The starting design is a nanobody modelled against a bacterial D,D-heptose 1,7-bisphosphate phosphatase. It lays CDR3 along an exposed strand of the target, backbone to backbone, while CDR1, CDR2 and part of the framework cover an acidic helix alongside.

Target: MSPAVFLDRDGTLIKEVDYLSDPDRVELIPGAGEALKALSASGFRLVLVTNQSGVARGLFNVETLDSIHERLTELLHEAGASLDGIYTCNHHPDFGPPCSCRKPEPGLLLQAAEDLQLDLKCSWMIGDAARDLEAGRRAGAESLLVRTGKGHILEQTWRRMGHNTDCVIESLAAAPSAIESALRQRRS

Starting nanobody: QVQLVESGGGLVQPGGSLRLSCAASGIIDRIPYAGWYRQAPGKQRELVARSLSNGRTKYADSVKGRFTISRDNDKSTVYLQMNSLKPEDTAVYYCNIQAKLDGGNRQLGSWGQGTQVTVSS

Modelled complex:
Amino acid sequence: MSPAVFLDRDGTLIKEVDYLSDPDRVELIPGAGEALKALSASGFRLVLVTNQSGVARGLFNVETLDSIHERLTELLHEAGASLDGIYTCNHHPDFGPPCSCRKPEPGLLLQAAEDLQLDLKCSWMIGDAARDLEAGRRAGAESLLVRTGKGHILEQTWRRMGHNTDCVIESLAAAPSAIESALRQRRS
Amino acid sequence: QVQLVESGGGLVQPGGSLRLSCAASGIIDRIPYAGWYRQAPGKQRELVARSLSNGRTKYADSVKGRFTISRDNDKSTVYLQMNSLKPEDTAVYYCNIQAKLDGGNRQLGSWGQGTQVTVSS
Repeated sequence: MSPAVFLDRDGTLIKEVDYLSDPDRVELIPGAGEALKALSASGFRLVLVTNQSGVARGLFNVETLDSIHERLTELLHEAGASLDGIYTCNHHPDFGPPCSCRKPEPGLLLQAAEDLQLDLKCSWMIGDAARDLEAGRRAGAESLLVRTGKGHILEQTWRRMGHNTDCVIESLAAAPSAIESALRQRRS
Repeated sequence: QVQLVESGGGLVQPGGSLRLSCAASGIIDRIPYAGWYRQAPGKQRELVARSLSNGRTKYADSVKGRFTISRDNDKSTVYLQMNSLKPEDTAVYYCNIQAKLDGGNRQLGSWGQGTQVTVSS
């Protein structure tokens, strides 16, 4: 089984745009491509896990999501990176039946682990929201919070509550170094 | 898991033609992205051609007019027709397919093992 890095899409891998539906507006977070290339070279499988309630809300359809992820694929390949999987939850409790895939539920991560033979205990979830980190925790993965997207707001909340912020990084660009440092500390 | 079988490579004289195939195994709902890449010794992997779900294609400048990407969605197969081959086209050619499974809720990105194309005088 292989270790993985699970990635949130909006605010983590790409710049956040509310209900993104135009492929021309897809823009990588600075340094994201280089970070994914480095993580892949270190032996991690790379898996995107994203809540996309715009489908349930009727704001766009699955063909629109395809076009967004086609553009994302092109941008990553131009940077020398690629994803091993993209997992979406198109559900929302206000607009359809309940599901087990919408973060903070771990269903997307668990499905990816089955499909790709991933070792969740050696894996990481990187996101910009509490639901991302909780999905990772429920799946048995470690977590990193990025300050991009909505992550800076969550970090401020954690500081006010007296919570530990050791898992916070500036952006996805810092993930390879942060993971390498964490792994080195375990090798004593 | 989606497995890819690449075929159609080989040795050919300048000016010749080859047709590369990349067949994806498994139950696949659709293929939003299919592409051919190549890597010559000592060089970085480069895009040769890619095809999107809406039929839009893109080609490297060095192959425009000579190479054609196409698909057979019923067979989950992607092709690269290579005409007027030149020694500069010598490389290992790799297929990349983004395949949607089970009604589109999950997508697997797969790379072929590579097929050698050699164009010699």

Residues are numbered sequentially along each chain, with no antibody numbering scheme. All structures here are computed, and every gain, loss or lack of change is an estimate rather than a measurement.

The target's helix offers D66, E70, E74 and E78 to the nanobody's basic and polar side chains, with T73 and H77 among them. CDR3 hydrogen-bonds to the backbone of target D84, I86 and T88 and reaches across Y87 to D115. Each variant is compared with the baseline, the best design up to that point.

The first mutation, N105K in CDR3, is predicted to be severely damaging. The original asparagine pairs its backbone with target T88, but with lysine the complex cannot be modelled reliably. A long, positive side chain may be unwelcome here, though there are no trustworthy contacts to show why.

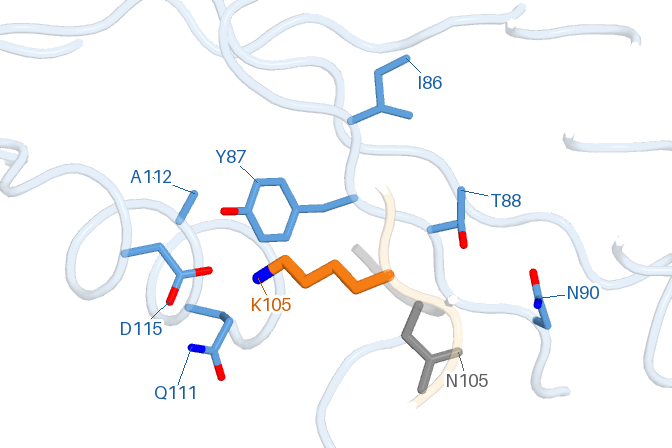
N105K laid onto the starting pose near target Y87, T88 and N90, with the old side chain gray, the new one orange and target residues blue. These views use one predicted model apiece and draw its polar contacts as dashes; the discussion ignores those that don't recur across predictions.

G109M, further along CDR3, is predicted to weaken binding. Methionine keeps glycine's backbone bond to target D84 and adds contact with L83 and D84. Elsewhere, however, nanobody Y33 loses touch with target H77, and K58 loses its salt bridge to E78. The extra bulk may disturb the fit against the helix.

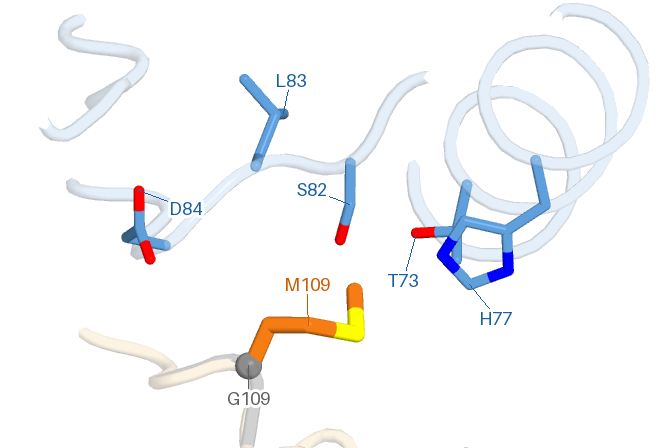
G109M beside target S82, L83 and D84.

With L108I, predicted affinity is higher. Leucine rests against target Y87, whereas isoleucine touches both Y87 and L116. Its branched shape probably fits this hydrophobic patch a little differently, to good effect. The mutation joins the baseline.

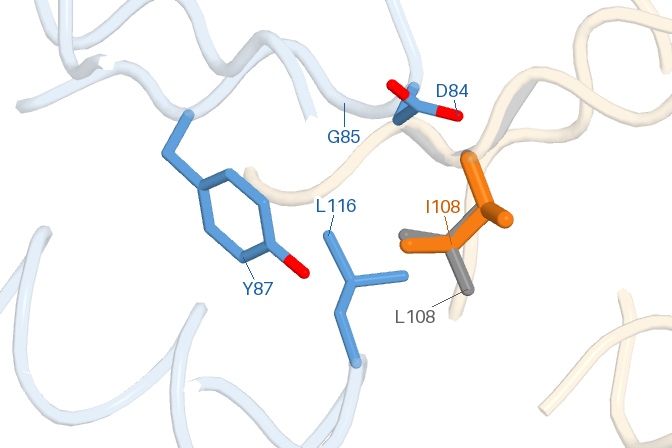
L108I with target Y87 and L116.

The pair P32N and Q98L is predicted to be advantageous. In CDR1, asparagine keeps proline's contact with target E70 and donates a hydrogen bond to D66, which proline cannot do. In CDR3, position 98 trades glutamine's contact with target T73 for a hydrophobic one with I86, which nanobody Q107's side chain gives up. Either mutation could be responsible, and both are carried forward.

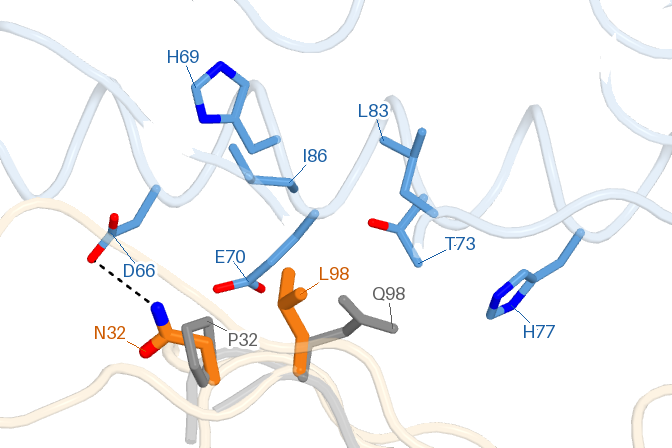
P32N and Q98L among target D66, E70, T73 and I86.

Combining Y33R with L101I is predicted to weaken binding greatly. The tyrosine lies across target T73, E74 and H77, while arginine only grazes T73, S82 and L83. Position 101 hardly touches the target with either residue. Nanobody W111 also loses its contact with H77 and its bond to S82. The missing ring is the likelier cause, although the mutations are not separated.

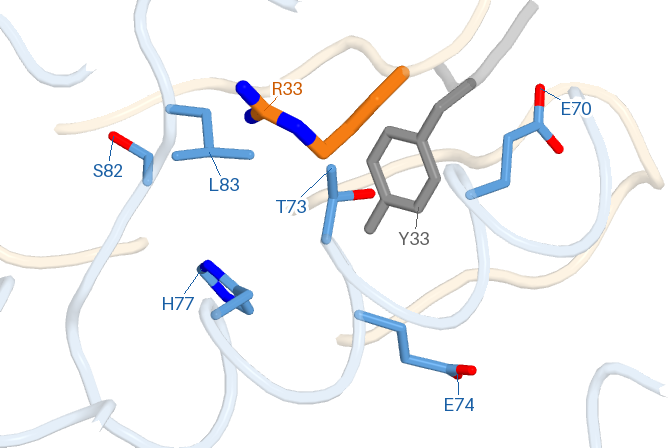
Y33R near target T73, E74, H77 and S82.

A variant with Y33Q and S53R underperforms in silico. Glutamine hydrogen-bonds to target T73 but no longer covers E74 or H77. Arginine, in CDR2, reaches target E63 and forms a salt bridge with D66, at the cost of serine's side-chain bond to E70. Nanobody N32 loses its own bond to D66, and I108 leaves Y87. The new contacts apparently do not repay these losses.

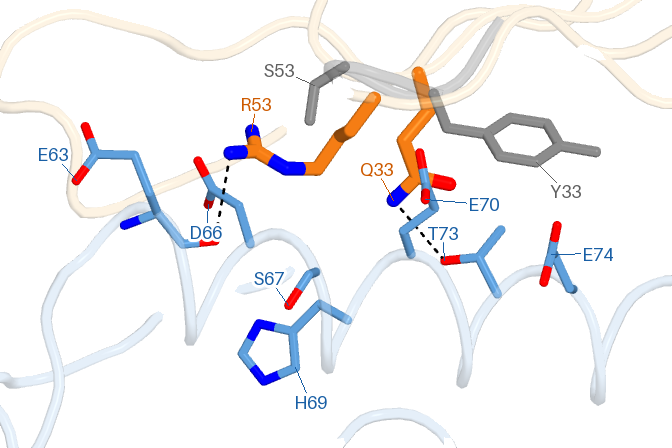
Y33Q and S53R along target E63, D66, E70 and T73.

L52R is predicted to be tolerated, with no real change. Like leucine, arginine leans on target E70. It adds a salt bridge to E74 but also comes close to the target's positive R71, so attraction and repulsion may cancel. The baseline keeps leucine.

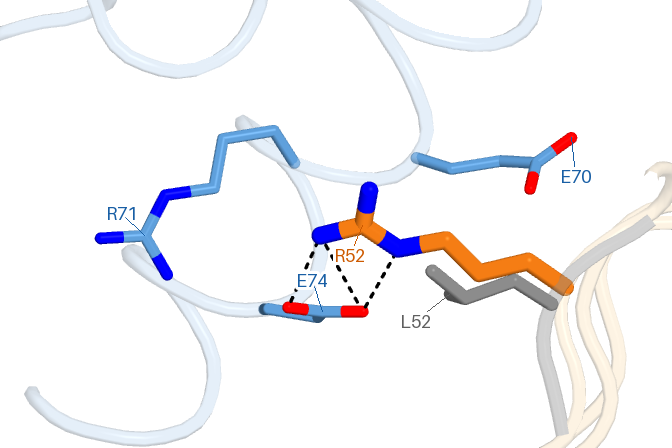
L52R with target E70, R71 and E74.

Predicted affinity is also about the same with N105D. Aspartate, nearly identical in shape to asparagine, preserves the backbone bonds to target T88 and adds a hydrogen bond to N90. That bond may earn little because water competes for the same groups. The mutation is not kept.

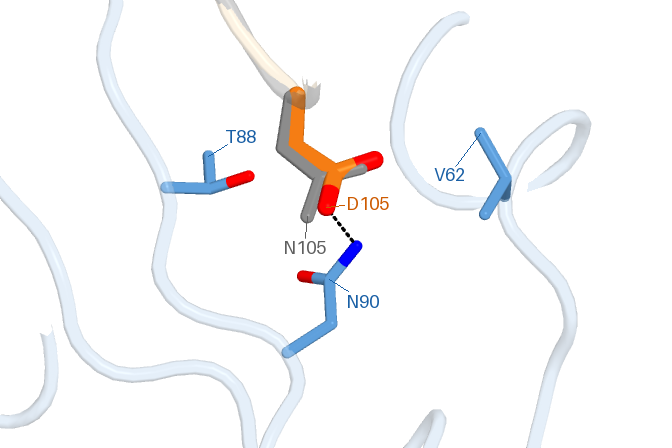
N105D beside target T88 and N90.

With N32Y and N105F together, the nanobody is predicted to bind far more weakly. Tyrosine sits against target D66 and E70 without asparagine's hydrogen bond, and nanobody R30 loses its salt bridge to D66. Phenylalanine retains the backbone pairing with target T88, but its side chain contacts N90 instead. Disruption around D66 is a plausible cause, though either mutation could contribute.

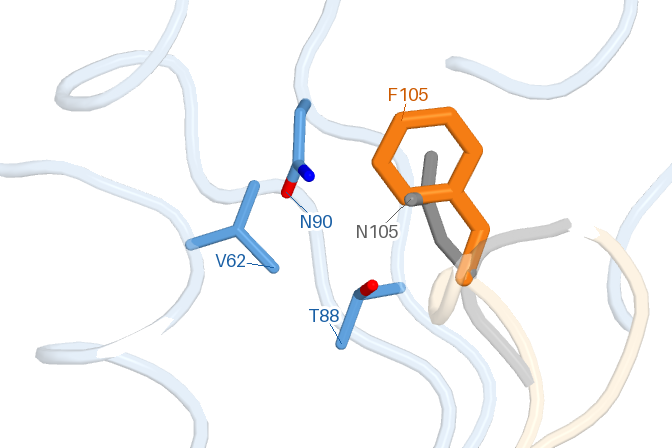
N105F near target V62, T88 and N90.

N96Y with Q107W is predicted to be neutral. Where asparagine only brushes target H77, tyrosine contacts H77 and S82 and bonds to the backbone of L83. Tryptophan keeps the backbone pairing with I86 and spreads over D66, H69 and E70. Meanwhile nanobody N32 switches its bond from D66 to E70, and L98 moves from I86 to T73. The large rings seem to rearrange the interface without improving it, and the baseline stands.

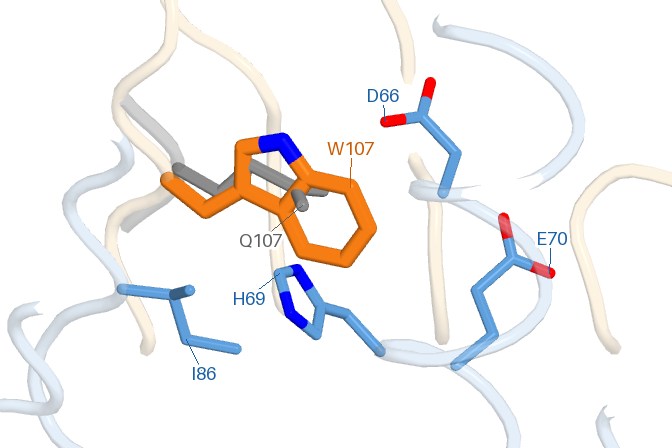
Q107W against target D66, H69, E70 and I86.

Y33W alone is predicted to be damaging. Tryptophan covers the same target residues as tyrosine, T73, E74 and H77, so the local contacts do not explain the result. Further away some polar contacts appear, but nanobody N32, L98 and I108 lose their hold on D66, I86 and Y87, respectively. The larger ring may nudge the whole nanobody out of its preferred fit.

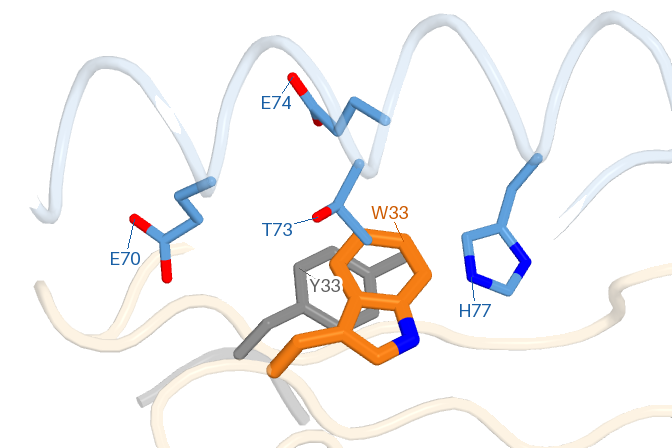
Y33W over target T73, E74 and H77.

Predicted affinity is lower with Y33I and L52T. Isoleucine touches target E70, T73 and E74 but falls short of H77. Threonine makes only glancing contact with E70, where leucine sits snugly, and nanobody N32 again loses its bond to D66. These smaller side chains probably leave the helix less well covered.

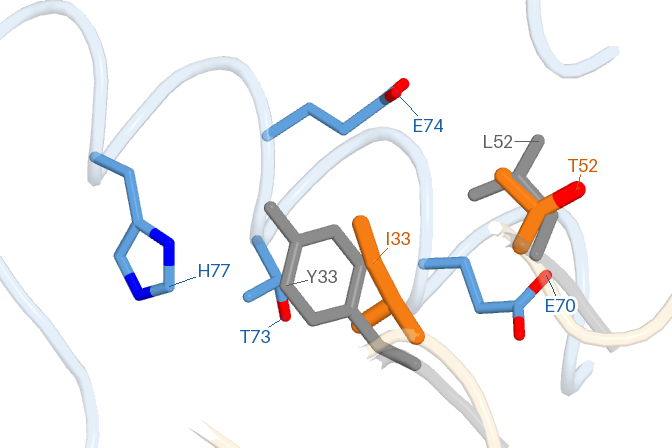
Y33I and L52T facing target E70, T73, E74 and H77.

L52I with S53A is predicted to bind more weakly. Isoleucine maintains leucine's contact with target E70, and alanine maintains the backbone bond to it. The only contact lost is the hydrogen bond from serine's hydroxyl to E70. This suggests that the hydroxyl matters, although isoleucine's shape could share the blame.

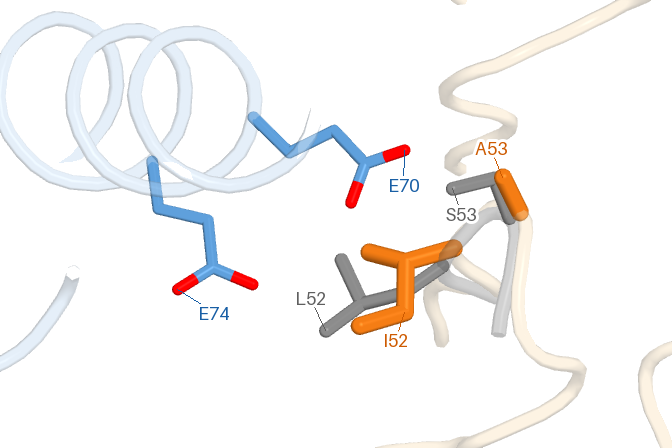
L52I and S53A next to target E70 and E74.

N105Y, combined with the reversion I108L, leaves predicted affinity essentially unchanged. Tyrosine keeps the backbone pairing with target T88 and leans on N90, so position 105 can evidently accommodate a ring. That casts more suspicion on N32Y in the earlier variant containing N105F. Leucine now reaches both Y87 and L116, so covering that target patch may matter more than which isomer does it. Neither mutation is adopted.

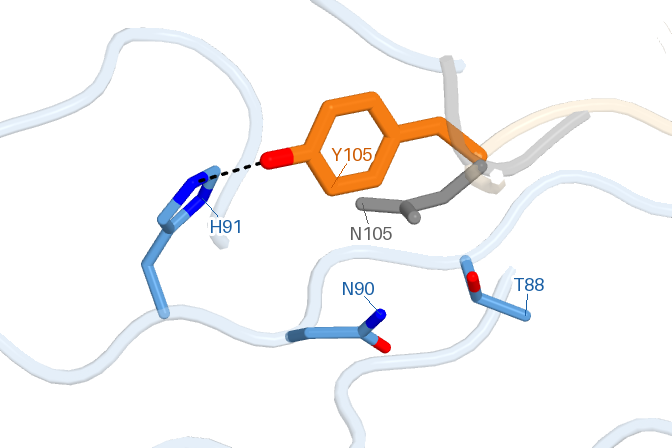
N105Y beside target T88, N90 and H91.

The variant carrying S53P and I108T underperforms by a wide margin in silico. Proline has neither a hydroxyl nor a backbone NH, and it touches target E70 without hydrogen-bonding to it. Threonine, smaller and more polar than isoleucine, only skims Y87 and L116. The nanobody shifts position, and its framework Y37 comes away from target H77. Loosening both sides of the interface at once probably explains the size of the drop.

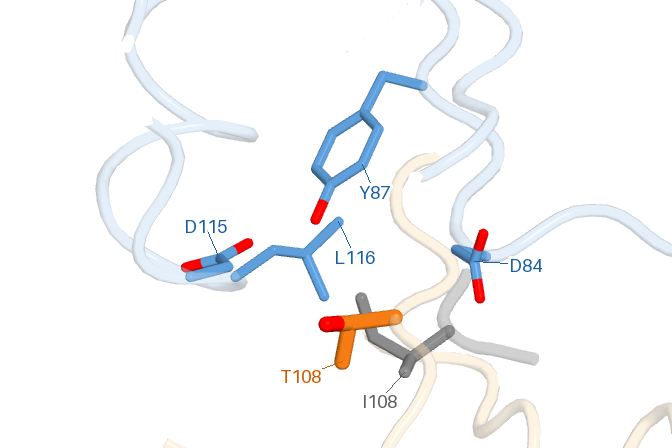
I108T near target D84, Y87, D115 and L116.

R50S together with R106S is predicted to weaken binding sharply. In CDR2, the salt bridge to target E74 disappears, with serine hardly reaching it. In CDR3, serine still touches Y87 but loses Q111 and the salt bridge to D115. The individual costs are unknown, but long, positive side chains appear well matched to these acidic residues.

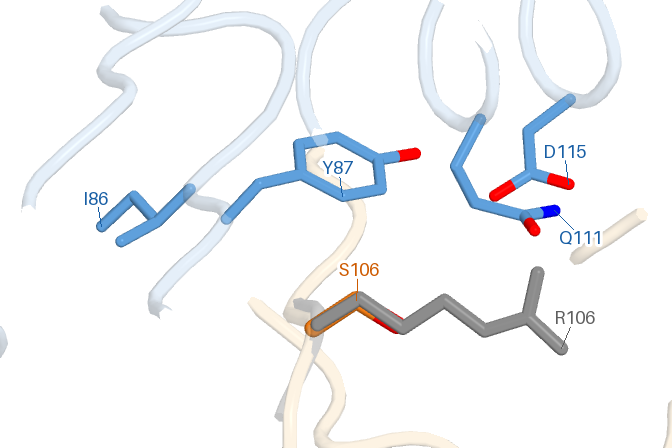
R106S with target Y87, Q111 and D115.

The best design overall carries P32N, Q98L and L108I. It is predicted to bind much more tightly than the starting nanobody, and its interface is modelled with confidence.

Final nanobody: QVQLVESGGGLVQPGGSLRLSCAASGIIDRINYAGWYRQAPGKQRELVARSLSNGRTKYADSVKGRFTISRDNDKSTVYLQMNSLKPEDTAVYYCNILAKLDGGNRQIGSWGQGTQVTVSS

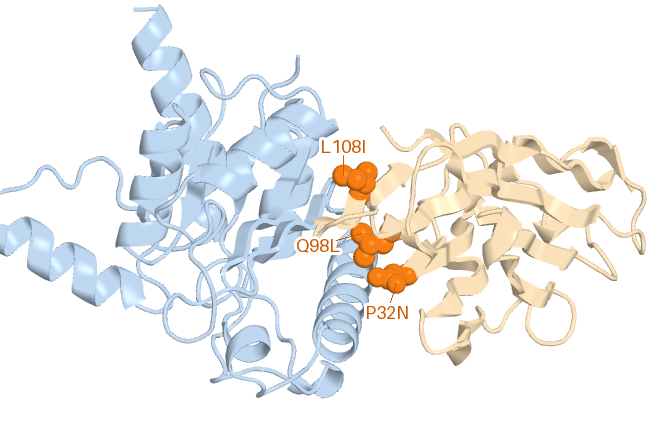
The final complex, with the target pale blue, the nanobody pale orange and the side chains that differ from the start as orange spheres.

Against this target, the predictions favor a CDR3 that pairs its backbone with D84, I86 and T88, supported by hydrophobic side chains: leucine at nanobody position 98 against I86, and isoleucine or leucine at 108 against Y87 and L116. Along the helix, they favor tyrosine at 33 over T73, E74 and H77, with framework Y37 and W111 also around H77, and small hydrogen-bond donors at 32 and 53 for D66 and E70. The preferred design keeps nanobody R30 and K100 paired with target D66, R50 with E74, and R106 with D115.

The predictions argue against replacing nanobody Y33, dropping the hydroxyl at 53, stripping out R50 and R106 together, or placing methionine at 109. Position 105 accepts several side chains, but lysine is best avoided. Although the surface is acidic, none of the variants that add positive charge improves predicted binding, and extra bulk tends to displace contacts that are already there.